# Nanobody edits against an MpsC domain-containing protein

The target is a Na+-translocating membrane potential-generating system MpsC domain-containing protein from Bacillota, possibly a single domain of it.

Target sequence: MSKENTKVIRIIDEIIHYLQSMGATKIDLDYQELADSYILTFKCNYNKEKMKRIYQMVKCLHLERQEEMEDTFWALAGEHVRNPELALVGMMTDDAKVYFDDERIEITLERVKHTR

Starting nanobody, numbered sequentially along the chain: QVQLVESGGGSVQAGGSLRLSCAASGSTFRIRNYGWFRQAPGKEREGVAALTSDGVSTYYADSVKGRFTVSLDNAKNTVYLQMNSLKPEDTALYYCAAVNVIIYALGDPDLYGYWGQGTQVTVSA

All structures and effects described here come from computation, not from experiment.

## p.Arg32Glu + p.Leu111Ile

With p.Arg32Glu + p.Leu111Ile, predicted binding is far weaker than for the starting design. Originally, Arg32 in CDR1 forms a salt bridge with target Asp95, and Leu111 in CDR3 rests against target Tyr55, Val58 and Phe100. The variant cannot be placed reliably on the target. Charge repulsion from Asp95 is a plausible cause, but neither edit is isolated.

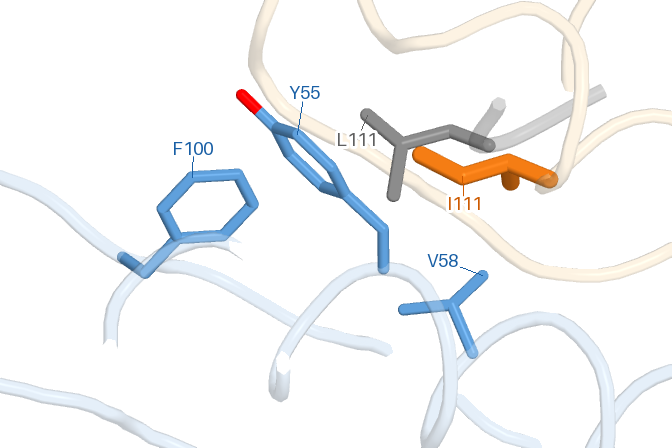
The p.Leu111Ile edit beside target Tyr55, Val58 and Phe100, with the old side chain gray, the new one orange and target residues blue. Dashes in these pictures mark polar contacts in a single prediction; only those that persist from model to model count as bonds in the text.

## p.Ser27Trp + p.Asn100Lys

The p.Ser27Trp + p.Asn100Lys variant is a much poorer predicted binder. Before the edits, Ser27 in CDR1 has no consistent target contact, while Asn100 in CDR3 lies against target His62 and hydrogen-bonds with it. Afterwards, no dependable binding geometry emerges, and either larger side chain could be responsible.

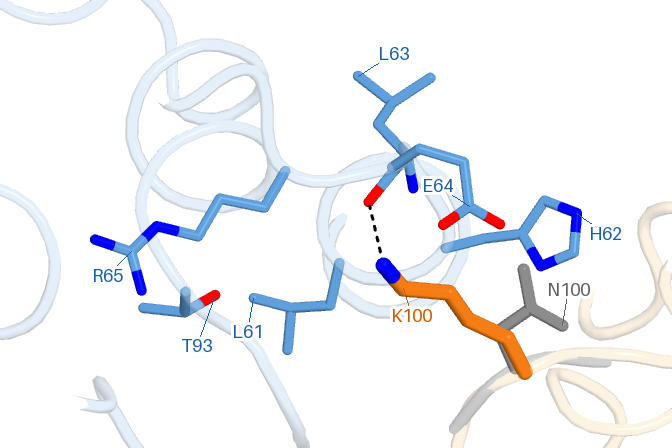
The p.Asn100Lys edit near target Leu61, His62, Leu63, Glu64, Arg65 and Thr93.

## p.Tyr104Leu + p.Leu111Tyr

The modelled interface deteriorates sharply with p.Tyr104Leu + p.Leu111Tyr. In CDR3, Leu104 keeps the tyrosine's backbone hydrogen bond to target Val98 and its contact with Tyr99, and also reaches Lys97. Binder Tyr111 meets the same target residues as the leucine did. These contacts do not explain the loss, and the starting design remains the running best.

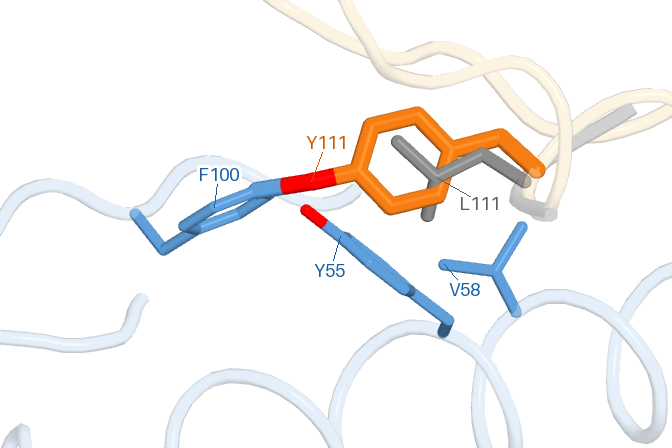
The p.Leu111Tyr edit with target Tyr55, Val58 and Phe100.

## p.Ile102Thr

The p.Ile102Thr edit is predicted to boost binding, and this variant becomes the running best. Both residues at this CDR3 position pair backbone to backbone with Ala96 and Val98 in a target strand and lean on its Lys97. Binder Ala105 now also touches target Phe100. Threonine keeps the β-branching that suits strands, while its hydroxyl may be a better neighbour for the charged lysine.

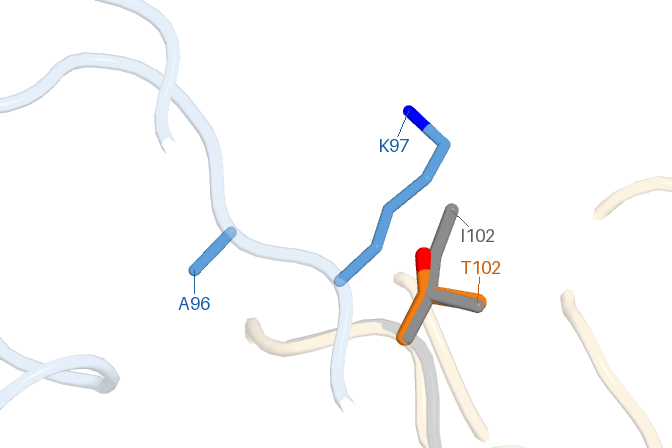
The p.Ile102Thr edit next to target Ala96 and Lys97.

## p.Thr102Val

Predicted binding is weaker with p.Thr102Val than for the running best. The backbone bonds to target Ala96 and Val98 persist, as does the Lys97 contact. Valine has nearly threonine's shape, with a methyl replacing the hydroxyl, so the comparison suggests that polarity matters here.

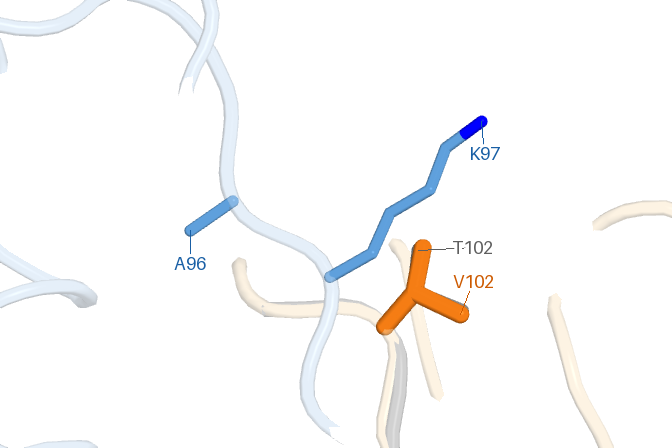
The p.Thr102Val edit alongside target Ala96 and Lys97.

## p.Asp110Glu

The p.Asp110Glu edit is predicted to be neutral and is not kept. The longer acid in CDR3 still sits against target Tyr55. Binder Ala105 loses its contact with target Phe100, which suggests that this contact counts for little.

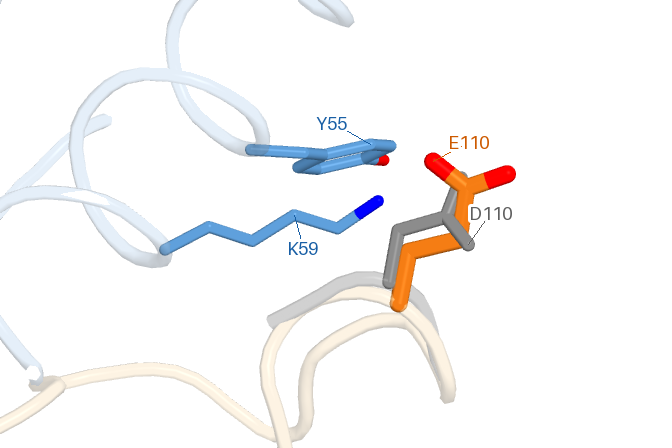
The p.Asp110Glu edit near target Tyr55 and Lys59.

## p.Thr102Leu

With p.Thr102Leu, the nanobody is a poorer predicted binder. Leucine retains threonine's contacts, but binder Tyr104 loses its backbone bond to target Val98, and binder Ala105 parts from target Phe100. A larger, nonpolar side chain without β-branching may unsettle the adjoining strand pairing.

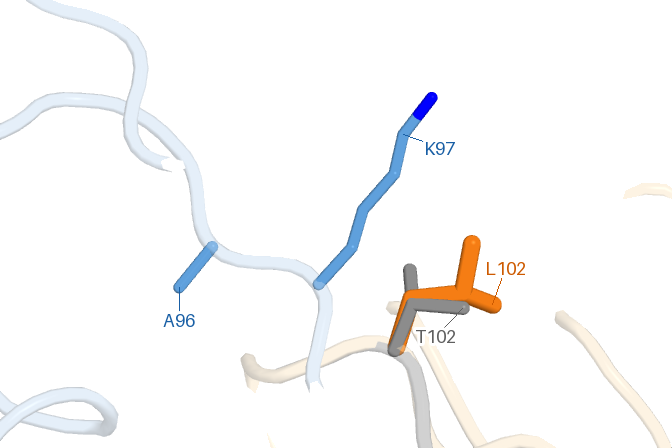
The p.Thr102Leu edit beside target Ala96 and Lys97.

## p.Thr102Asn + p.Tyr114Gln

Together, p.Thr102Asn + p.Tyr114Gln are predicted to be strongly deleterious. The edits replace the strand-pairing threonine and a CDR3 tyrosine that lies against target His62, and the resulting placement is too uncertain to interpret. Asparagine generally favors strands less than threonine does, but its effect cannot be separated from the loss of the ring.

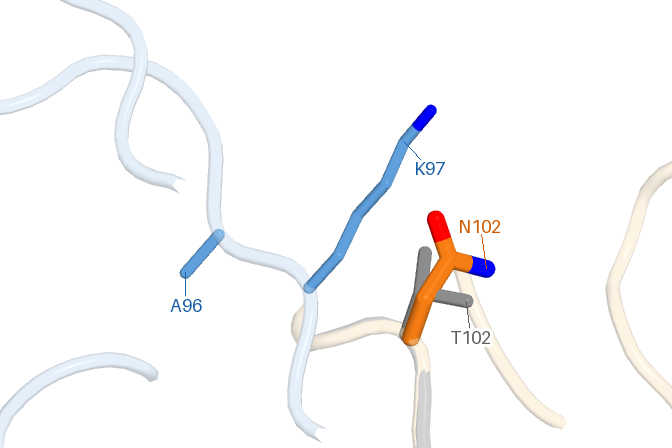
The p.Thr102Asn edit with target Ala96 and Lys97.

## p.Arg32Asn

The p.Arg32Asn edit is predicted to diminish binding. The salt bridge to target Asp95 gives way to a hydrogen bond. A neutral amide apparently cannot replace the attraction between opposite charges.

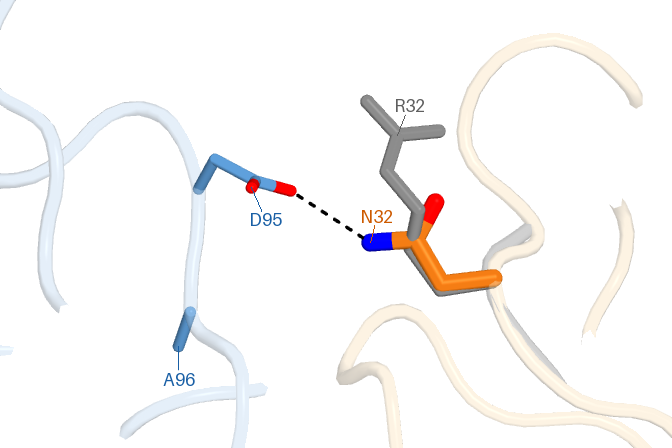
The p.Arg32Asn edit near target Asp95 and Ala96.

## p.Tyr114Arg

With p.Tyr114Arg, the modelled interface deteriorates. The tyrosine rests on target His62, whereas arginine finds no lasting partner. An aromatic ring probably covers the histidine better than a flexible, charged chain does.

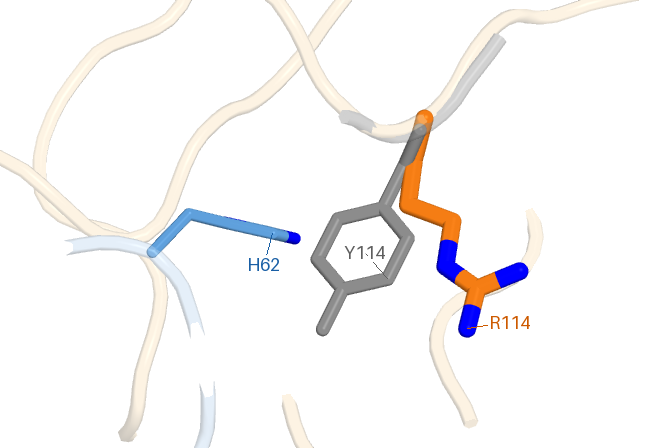
The p.Tyr114Arg edit beside target His62.

## p.Arg30Lys + p.Val101Thr

Predicted binding is much weaker for p.Arg30Lys + p.Val101Thr. Lys30 in CDR1 preserves arginine's salt bridge with target Glu64. In CDR3, Val101 nestles among target Val58, Leu61, His62, Ala96 and Val98, but threonine loses Leu61 and His62. Binder Asn100 also loses its hydrogen bond to the His62 backbone. A hydroxyl in this largely nonpolar pocket is the likelier cause, although the edits are not separated.

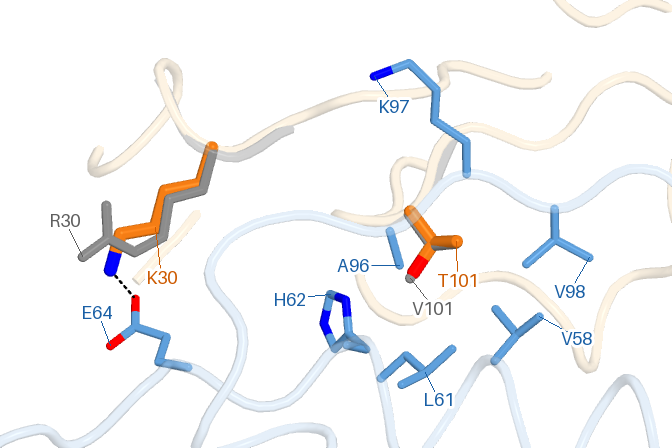
The p.Arg30Lys + p.Val101Thr edits with target Val58, Leu61, His62, Glu64, Ala96, Lys97 and Val98.

## p.Val101Gly

On its own, p.Val101Gly is predicted to be severely deleterious. The side chain that fills the pocket between the target's helix and strand disappears, and the complex can no longer be modelled with confidence. Valine probably anchors CDR3, and glycine may also make the loop too flexible.

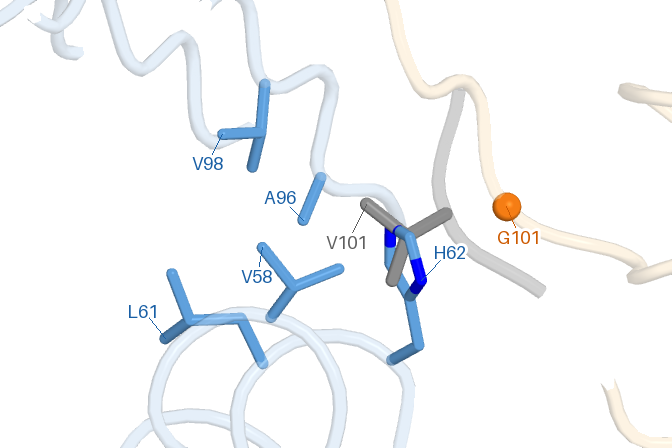
The p.Val101Gly edit among target Val58, Leu61, His62, Ala96 and Val98.

## p.Val99Ile + p.Gly113Ala

The modelled interface improves with p.Val99Ile + p.Gly113Ala, and both CDR3 edits join Thr102 in the running best. Ile99 touches target His62, as valine did. Where glycine only grazed His62, Ala113 settles against both it and target Lys59. The backbones of binder Asp110 and Tyr112 also gain hydrogen bonds to Lys59. The added nonpolar bulk may seat the loop more snugly on this helix, though neither edit can be credited alone.

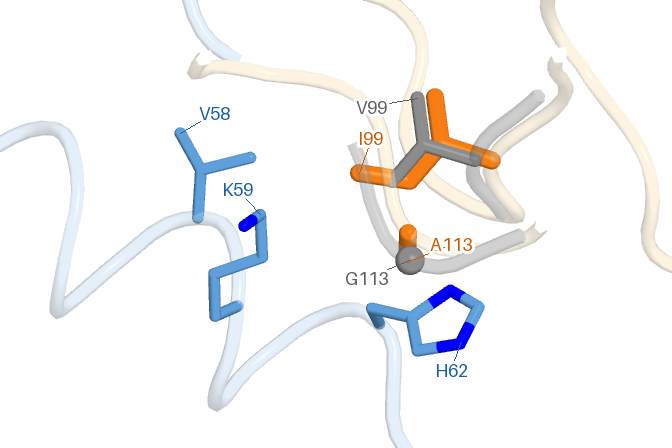
The p.Val99Ile + p.Gly113Ala edits near target Val58, Lys59 and His62.

## p.Asn100Ser

The p.Asn100Ser edit leaves predicted binding about the same and is not carried forward. Serine keeps the bond from its own backbone to target His62 but gives up asparagine's other contacts with that residue. Binder Tyr114 gains a hydrogen bond to His62, possibly compensating.

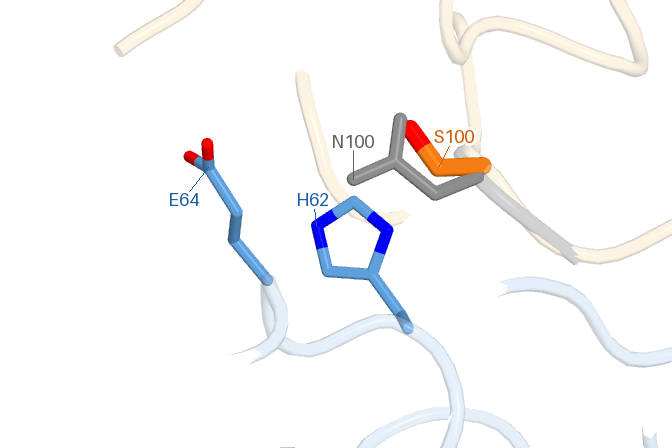
The p.Asn100Ser edit next to target His62 and Glu64.

## p.Arg32Tyr

The p.Arg32Tyr variant is a far poorer predicted binder. Tyrosine touches and hydrogen-bonds to target Asp95 but cannot form the salt bridge. Binder Phe29 and Tyr114 gain interactions, yet binder Asn100, Val101 and Asp110 lose ones with target His62, Val58 and Lys59, respectively. Beyond removing the charge, the bulky ring may shift CDR3 on the helix.

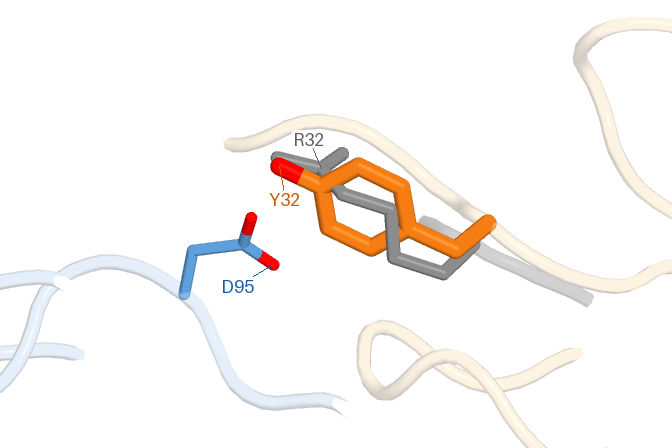
The p.Arg32Tyr edit beside target Asp95.

## p.Asn100Tyr

The p.Asn100Tyr edit is predicted to be neutral, so the running best stands. Tyrosine keeps the bond from its backbone to target His62 and lies against His62 and Glu64, but no longer bonds to the histidine's backbone. Binder Arg30 gains a salt bridge with target Glu64, while binder Asp110 and Tyr112 lose their bonds to target Lys59. These changes may offset one another.

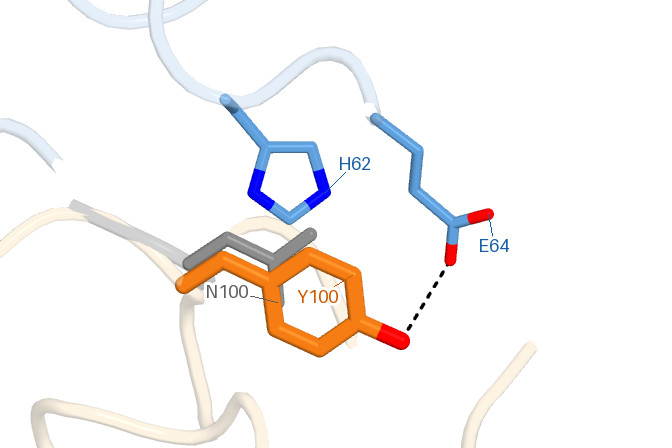
The p.Asn100Tyr edit with target His62 and Glu64.

## The final design and what the target wants

The overall best carries p.Val99Ile + p.Ile102Thr + p.Gly113Ala. It is a far better predicted binder than the start, with a confidently modelled interface.

Final sequence: QVQLVESGGGSVQAGGSLRLSCAASGSTFRIRNYGWFRQAPGKEREGVAALTSDGVSTYYADSVKGRFTVSLDNAKNTVYLQMNSLKPEDTALYYCAAINVTIYALGDPDLYAYWGQGTQVTVSA

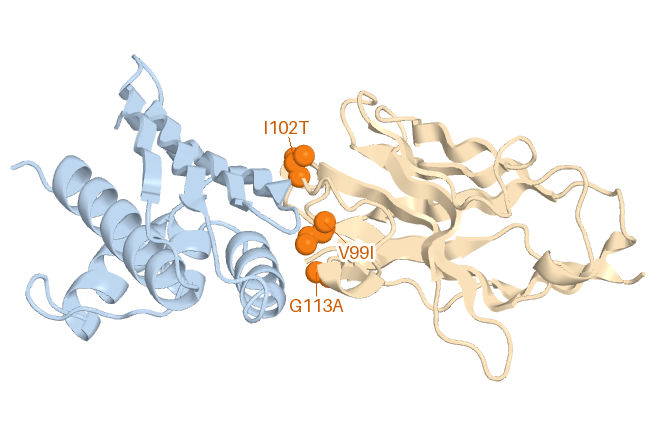
The whole final complex, with the target pale blue, the binder pale orange and side chains that differ from the start as orange spheres.

The predictions favor a CDR3 that grips both a helix and a strand of the target. Binder position 101 suits a nonpolar side chain such as valine in the pocket around target Val58, Leu61 and Val98. Position 102, paired with the strand beside target Lys97, prefers small, polar, β-branched threonine to isoleucine, valine or leucine.

Along the helix, the models favor binder Ile99 and Ala113 together, plus aromatic Tyr114, around target His62 and Lys59. In CDR1, they favor positively charged Arg32 opposite target Asp95. Binder Tyr104 and Leu111 are reasonable to keep, though they change only in paired edits. Position 100 tolerates serine or tyrosine, and position 110 accepts either acid.

The predictions argue against emptying the pocket at binder position 101, removing the charge at 32 or putting arginine at 114, and, less certainly, against a polar side chain at 101.